The target was a bacterial PIN domain nuclease.

Target sequence: MKDKVFIDTNIFVYAFLKNKSNRIEFQKNKCARELLKNLSNNNINTISTQVCGEYYSALSKYKIPDKTIQQSLDSILEATKVQAITKNSIIKCLSLKNKYNYSYWDSLILSSALESGSSILYSEDMQNNQIINGHLTIKNPFYEILL

Starting nanobody, numbered sequentially along the chain: QVQLVESGGGPVEAGGSLRLSCAASGRTFGRLAMAWFRQAPGKEREFLSVLNLIFEEVSIADSVKGRFTMSRDPAKITVYLQMNGLKPEDTAVYYCAAAGLLSDSEIPIPEKYDDWGQGTQVTVSS

A model of the two together, with the target as the first chain:
Amino acid sequence: MKDKVFIDTNIFVYAFLKNKSNRIEFQKNKCARELLKNLSNNNINTISTQVCGEYYSALSKYKIPDKTIQQSLDSILEATKVQAITKNSIIKCLSLKNKYNYSYWDSLILSSALESGSSILYSEDMQNNQIINGHLTIKNPFYEILL
Amino acid sequence: QVQLVESGGGPVEAGGSLRLSCAASGRTFGRLAMAWFRQAPGKEREFLSVLNLIFEEVSIADSVKGRFTMSRDPAKITVYLQMNGLKPEDTAVYYCAAAGLLSDSEIPIPEKYDDWGQGTQVTVSS
């Protein structure tokens, strides 16, 4: 039985961007790639339409050629279940923002992760090991790197 | 199940060039790496190159680095192997293979690939 997980944008961005001249960035690249490999083999992997847009925007800022970004995003779309952002997503997002004091955008990720039925959210930007609404656990895969 | 079909093989003279193609069809969900292997008569399958479809990253075996390059068609799931400076020892059946995400140590291991084409013969005459 495979667990359903939600993957935040920065995981894909770190996995794509290989900067061998920066030790911390390269460690995050390796960590993100190992995580994605394990997840692709053992889990049902979910993202949202927000993650898609943020991934495109982030890679564009790094001057990755547009054709390359589109090919990469196409592959991610084929490999994941994509949760659409709806009116209900936004309503839940505002409730979560008030309850947990995250940013609007992080709260929208939380909303999508909950709507997808995921048990784990992989994200750098939120509190490692926090449990949301009693059944979504946030995991920061880079937690040990930053110590 | 994904189906892989190689093409572009055939006879070629030493020093010549060939471009192999591998077209993927069917259910490609979860296939995130596409690779080229070859097998000469009486030998084990040898890893040549792999393209990671998410990271747009190519790895090439040292034995063919500088002579072989790998690319893909932006519009479809088709990968290419460009082979230059061909030598008689490059004579082999060339296979396309597909897998999920692989670690660096798994990339050259044929048993880590789930789907294989039927192969295309390359014969390099002296």

Every structure and binding outcome described here was computed rather than measured.

The nanobody variant carrying p.Leu32Phe and p.Ser103Glu was a poorer predicted binder than the starting design, which remained the parent sequence. Leu32 in CDR1 had rested against target Ala79, and Ser103 in CDR3 against target Lys37. Glutamate might have paired with that lysine, but the variant could not be placed reliably on the target.

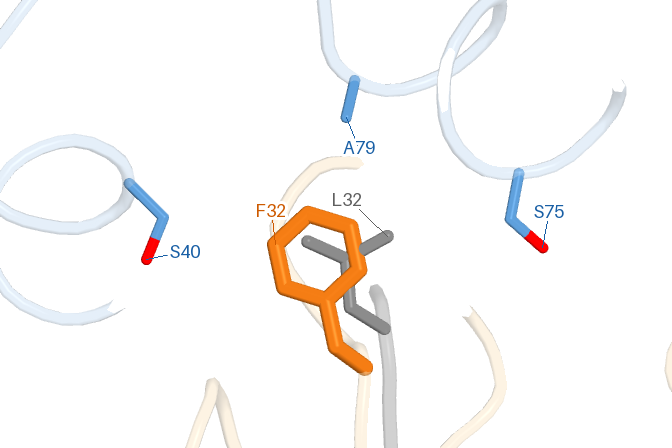
The p.Leu32Phe change, with the old side chain in gray, the new one in orange, and target Ser40, Ser75 and Ala79 in blue. In every panel, a dashed line is a polar contact in that particular model; only those that persist from model to model count as bonds in the text.

Combining p.Leu53Met with p.Glu106Gly gave a much poorer predicted binder. The backbone of Leu53 in CDR2 had hydrogen-bonded to target Ser75, while Glu106 in CDR3 had formed a salt bridge with target Lys37. No dependable binding geometry emerged. Removing the charge was a plausible cause, although the two changes were not separated.

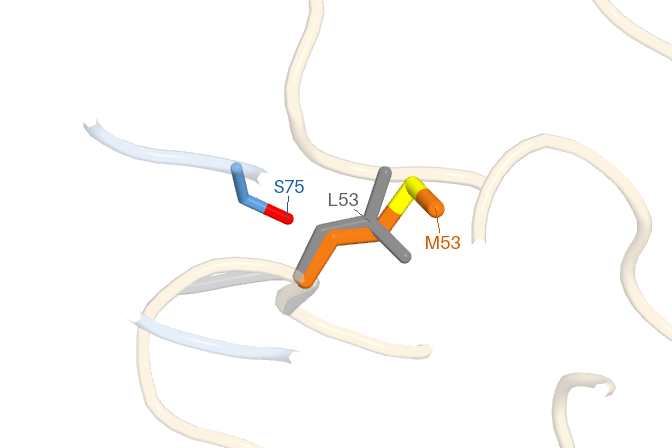
The p.Leu53Met change beside target Ser75.

With p.Phe29Glu and p.Phe55Thr, the nanobody became a far poorer predicted binder. Phe29 in CDR1 had lain against target Glu78 and Ala79, and Phe55 in CDR2 against target Ala15, Arg33 and Leu36. The variant gave up both aromatic rings and may have brought like charges together at target Glu78, but its model was too uncertain to show which mattered.

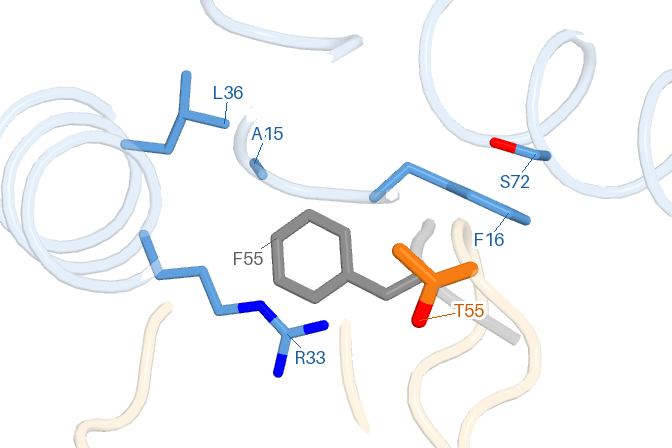
The p.Phe55Thr change, overlaid on the parent pose, with target Ala15, Phe16, Arg33, Leu36 and Ser72.

The single change p.Leu32Asn produced a poorer predicted binder. A polar amide replaced the leucine that had touched target Ala79, and the complex was no longer well defined. This suggested that the alanine's methyl group favored a nonpolar neighbor.

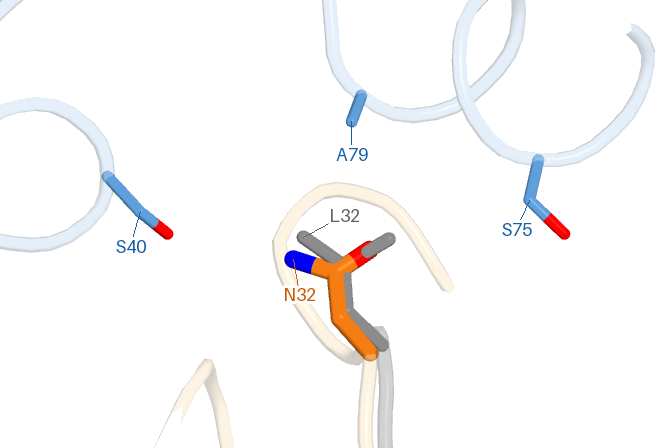
The p.Leu32Asn change near target Ser40, Ser75 and Ala79.

A variant bearing p.Leu32Met and p.Ile54Tyr was a much poorer predicted binder. Besides altering the contact with target Ala79, it replaced a CDR2 isoleucine that had fitted against target Ser75 and Ile76 and made a backbone hydrogen bond to target Ser72. Tyrosine may have been too bulky there, though no trustworthy pose was available to confirm this.

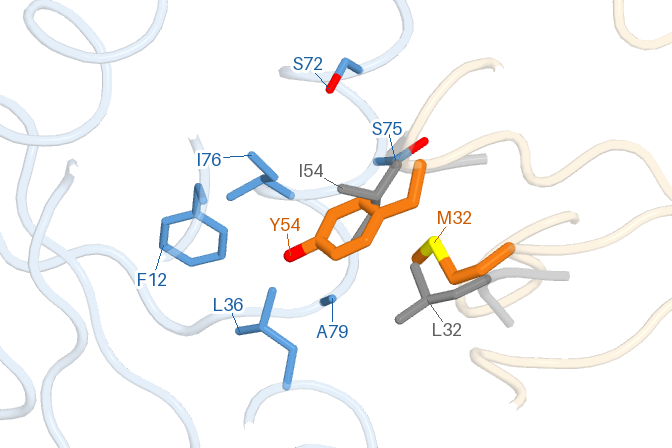
The p.Ile54Tyr and p.Leu32Met changes among target Phe12, Leu36, Ser72, Ser75, Ile76 and Ala79.

Introducing p.Gly30Asp and p.Leu53Glu yielded a far poorer predicted binder. Gly30 in CDR1 had made no persistent contact, and Leu53 had bonded to target Ser75 through its backbone, as glutamate could also do. The variant had no convincing placement, and these contacts did not explain the result.

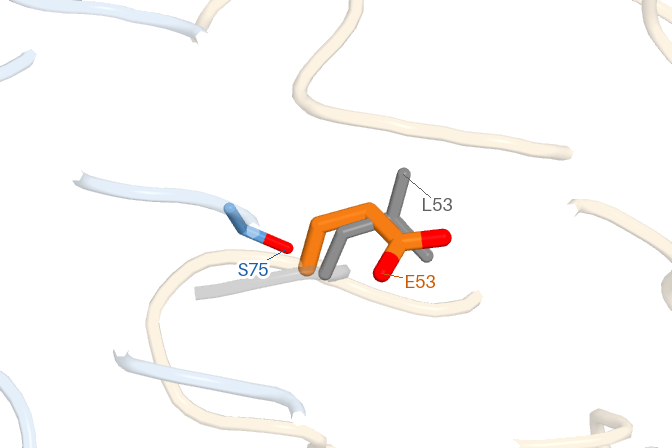
The p.Leu53Glu change, overlaid on the parent pose, beside target Ser75.

The single change p.Glu56Leu gave a better predicted binder, which became the parent sequence. In CDR2, Glu56 had lain against target Phe16, Thr68 and Gln71 without a salt bridge, whereas leucine contacted target Thr68, Gln71 and Ser72. An uncharged side chain was probably less costly to bury against this helix. Elsewhere, framework Arg72 exchanged its packing against target Gln71 for a salt bridge with target Asp74, and binder Phe55 lost contact with target Leu36.

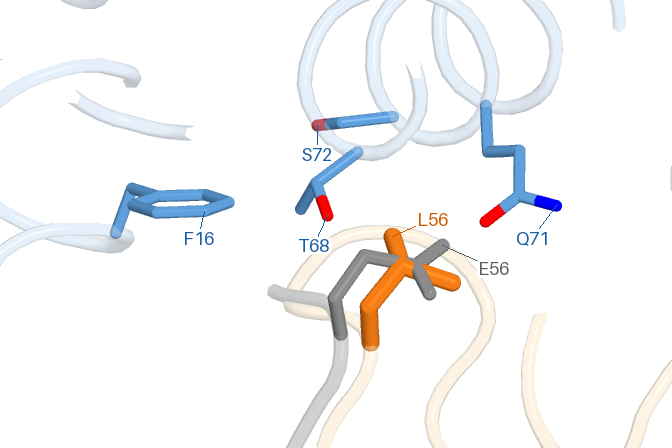
The p.Glu56Leu change with target Phe16, Thr68, Gln71 and Ser72.

Together, p.Asn52Asp and p.Phe55Thr made a better predicted binder, and both were carried forward. Asn52 in CDR2 had lacked a stable partner, but aspartate formed a salt bridge with target Arg33 as binder Glu57 lost its own. Thr55 retained only target Phe16 among the residues that phenylalanine had touched, and binder Ile54 now reached that ring too. In CDR1, Thr28 and Gly30 gained hydrogen bonds to the backbones of target Glu78 and Ala79, respectively. The earlier result with p.Phe55Thr may therefore have reflected the accompanying p.Phe29Glu or the absence of Asp52 and Leu56.

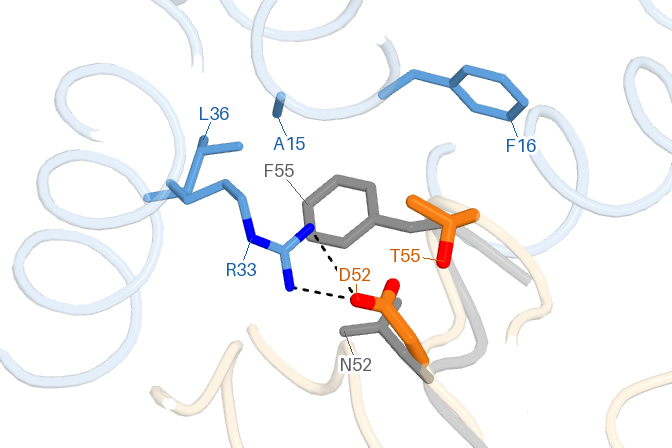
The p.Phe55Thr and p.Asn52Asp changes with target Ala15, Phe16, Arg33 and Leu36.

The CDR3 changes p.Ile107Pro and p.Lys112Glu resulted in a much poorer predicted binder. Neither position engaged the target consistently before or after. However, binder Thr28, Leu32 and Arg72 lost their respective interactions with target Glu78, Ala79 and Asp74, suggesting an indirect effect on loop shape or docking angle.

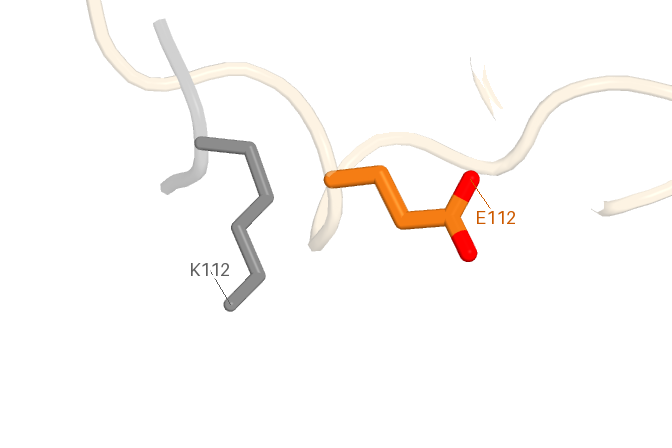
The p.Lys112Glu change, with no target residue close enough to be drawn.

Pairing p.Arg31Ile with p.Leu32Ile gave a far poorer predicted binder. In CDR1, Arg31 had only grazed target Ala79, while Leu32 had packed against it. The new complex could not be modelled with confidence. Since isoleucine preserved the nonpolar character at position 32, its different branching or the loss of arginine may have been responsible.

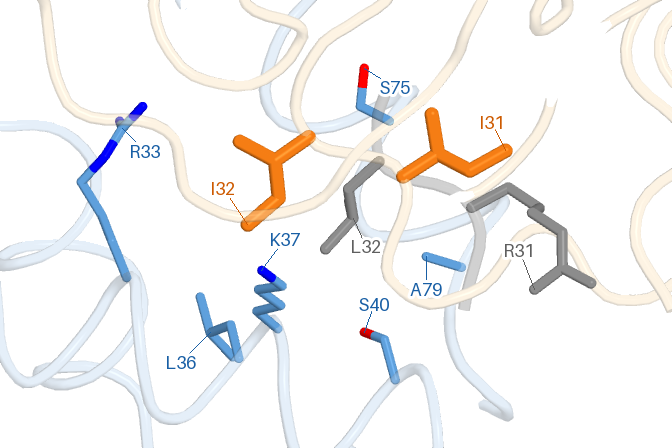
The p.Leu32Ile and p.Arg31Ile changes among target Arg33, Leu36, Lys37, Ser40, Ser75 and Ala79.

The variant with p.Thr55Leu and p.Leu102Pro was a much poorer predicted binder. Thr55 had contacted target Phe16, and Leu102 in CDR3 had brushed target Arg33 and Lys37. No reliable pose was found. Position 55 had already accommodated a large nonpolar residue, so a proline-induced constraint on CDR3 seemed the likelier cause, though this was not isolated.

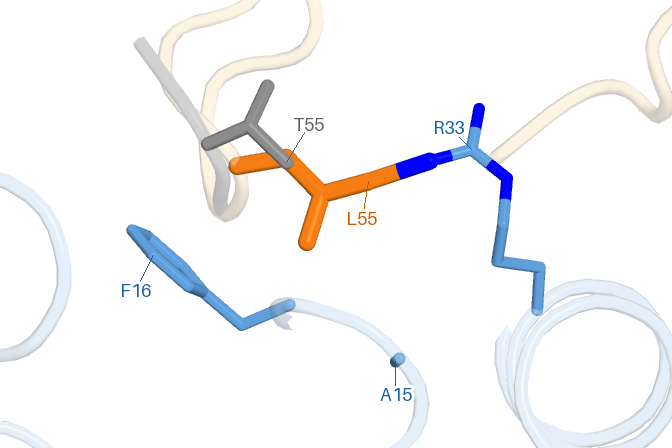
The p.Thr55Leu change near target Ala15, Phe16 and Arg33.

With p.Pro108Ser and p.Lys112Glu, the nanobody was a better predicted binder and became the parent sequence. Position 108 made no lasting contact in either form, but Glu112, unlike the lysine it replaced, formed a salt bridge with target Lys37. Binder Arg31 gained a hydrogen bond to the backbone of target Ser40, while binder Arg72 lost its bridge to target Asp74. Glu112 had found no partner when introduced with Pro107, so removing Pro108 may have helped the loop present it.

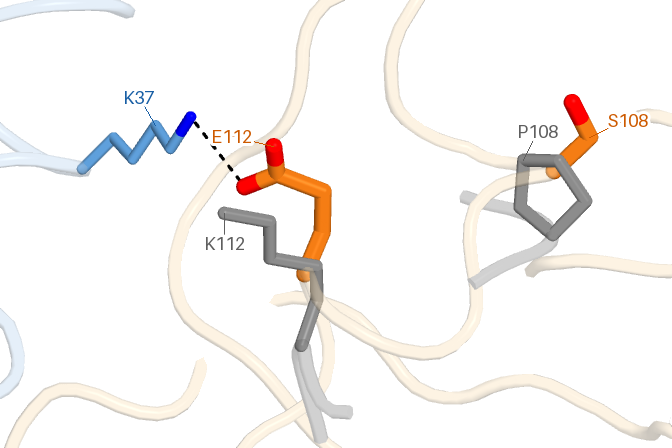
The p.Lys112Glu and p.Pro108Ser changes with target Lys37.

Introducing p.Leu32Tyr and p.Leu102Gly produced a far poorer predicted binder. In the parent sequence, Leu32 sat against target Leu36 and Ala79, while Leu102 touched target Lys37 and made a backbone hydrogen bond to target Arg33. Tyrosine may have crowded the first site and glycine loosened the second, but the variant's position on the target was unresolved.

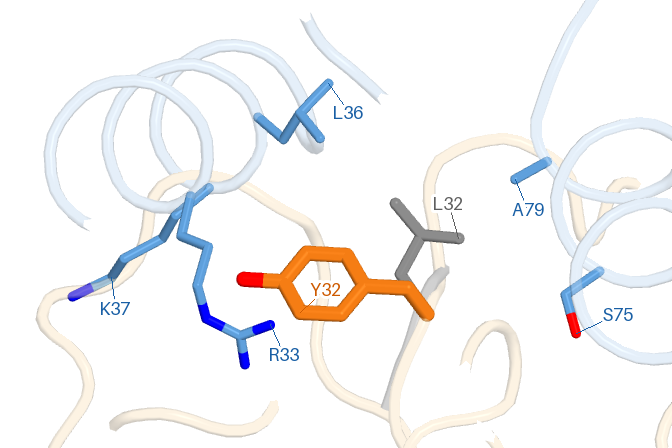
The p.Leu32Tyr change, overlaid on the parent pose, with target Arg33, Leu36, Lys37, Ser75 and Ala79.

The combination of p.Leu56Ala and p.Asp114Ser made a much poorer predicted binder. Alanine scarcely reached target Thr68 and Gln71, where leucine had covered both as well as target Ser72. In CDR3, serine did not maintain the hydrogen bond from Asp114 to target Asn41, and binder Arg31 lost its bonds to target Ser40 and Asn41. Both replacements appeared too short to preserve the original contacts.

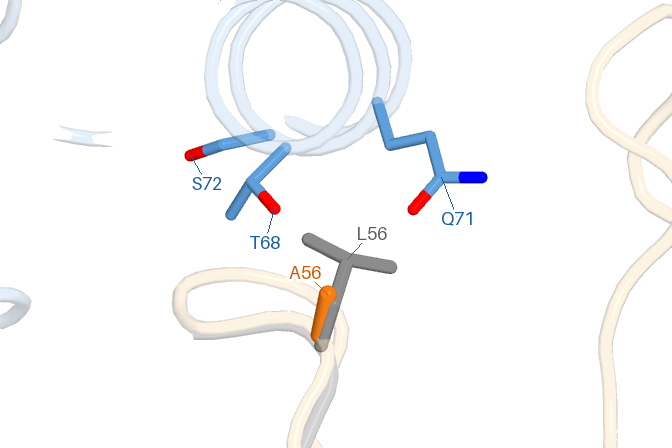
The p.Leu56Ala change beside target Thr68, Gln71 and Ser72.

A variant carrying p.Ala33Thr and p.Ile107Pro was a better predicted binder, and both changes entered the parent sequence. Neither the CDR1 nor the CDR3 position touched the target steadily before or after. Binder Phe29 gained contact with target Ile44 and binder Ser103 hydrogen-bonded to target Arg33, although binder Glu106 approached the like-charged target Glu34. The benefit was presumably indirect. Pro107 and Glu112, previously unfavorable together, were tolerated alongside Ser108 and Thr33.

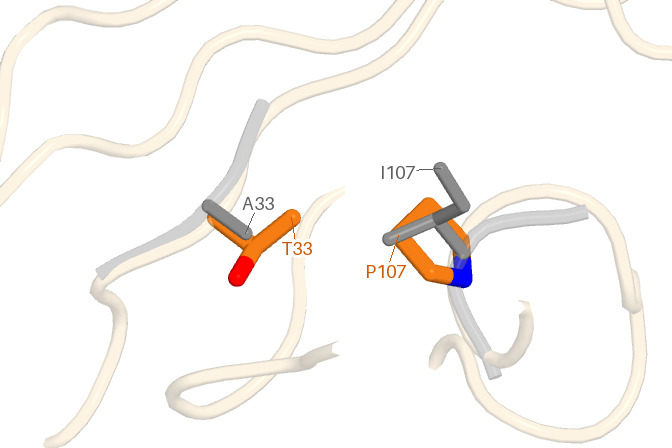
The p.Ala33Thr and p.Ile107Pro changes, with no target residue close enough to be drawn.

Adding p.Gly30Arg and p.Asp104Phe gave a far poorer predicted binder. Gly30 had shared a main-chain hydrogen bond with target Ala79, and Asp104 in CDR3 had formed a salt bridge with target Lys30. Phenylalanine could not supply that charge, and arginine may have hindered the close backbone approach, but the modelled complex was too uncertain to distinguish these effects.

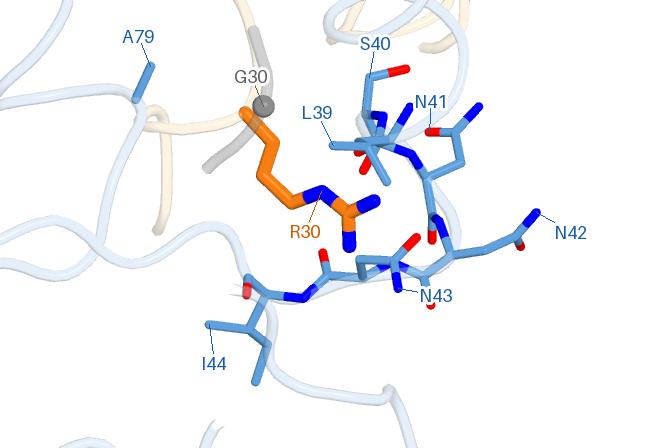
The p.Gly30Arg change, overlaid on the parent pose, with target Leu39 through Ile44 and Ala79.

With p.Leu56Met and p.Leu102Met, the nanobody was a much poorer predicted binder. Met56 contacted target Thr68 and Gln71 instead of Gln71 and Ser72. Met102 kept the backbone bond to target Arg33 but no longer lay against target Lys37. In CDR1, Phe29 traded target Ile44 for Ala79, Arg31 lost its bond to target Ser40, and Leu32 left target Leu36. Leucine's branched shape, beyond its hydrophobicity, may have mattered at one or both sites.

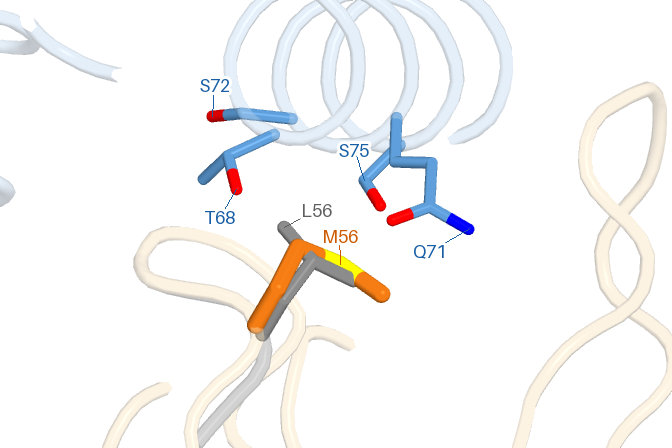
The p.Leu56Met change with target Thr68, Gln71, Ser72 and Ser75.

The best design overall carried p.Ala33Thr, p.Asn52Asp, p.Phe55Thr, p.Glu56Leu, p.Ile107Pro, p.Pro108Ser and p.Lys112Glu. It was a far better predicted binder than the starting nanobody, with a confidently modelled interface.

Final sequence: QVQLVESGGGPVEAGGSLRLSCAASGRTFGRLTMAWFRQAPGKEREFLSVLDLITLEVSIADSVKGRFTMSRDPAKITVYLQMNGLKPEDTAVYYCAAAGLLSDSEPSIPEEYDDWGQGTQVTVSS

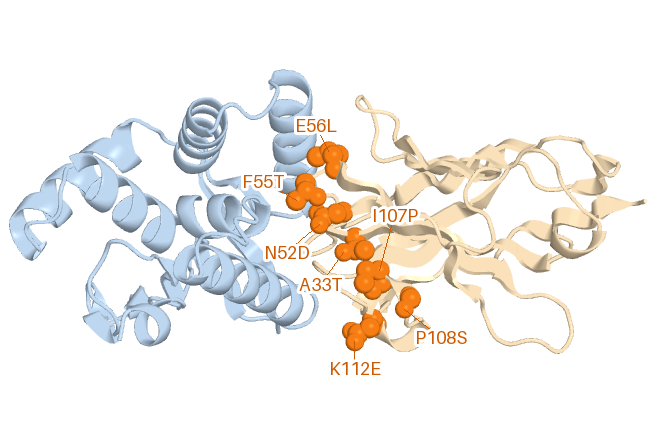
The whole final complex, with the target in pale blue, the binder in pale orange, and side chains differing from the start as orange spheres.

Overall, the predictions favored nonpolar side chains at binder Phe29, Leu32, Ile54, Leu56, Leu101 and Leu102, covering a largely helical target surface that included Phe16, Leu36, Ile76 and Ala79. They also favored acidic partners for the target's basic residues: binder Asp52 for Arg33, Asp104 for Lys30, and Glu106 and Glu112 for Lys37. Binder Arg31 and Asp114 supplied hydrogen bonds around target Asn41, the backbones of binder Gly30, Leu53 and Ile54 supplied others, and threonine sufficed at position 55 alongside Asp52.

The predictions disfavored every variant that replaced Leu32 or Leu102, as well as those that exchanged Leu56 for alanine or methionine, enlarged Gly30, or removed a CDR3 acid. Only the preferences for leucine over asparagine at position 32 and over glutamate at position 56 rested on single changes. The rest were inferred from contacts and paired changes, whose effects could depend on the surrounding sequence.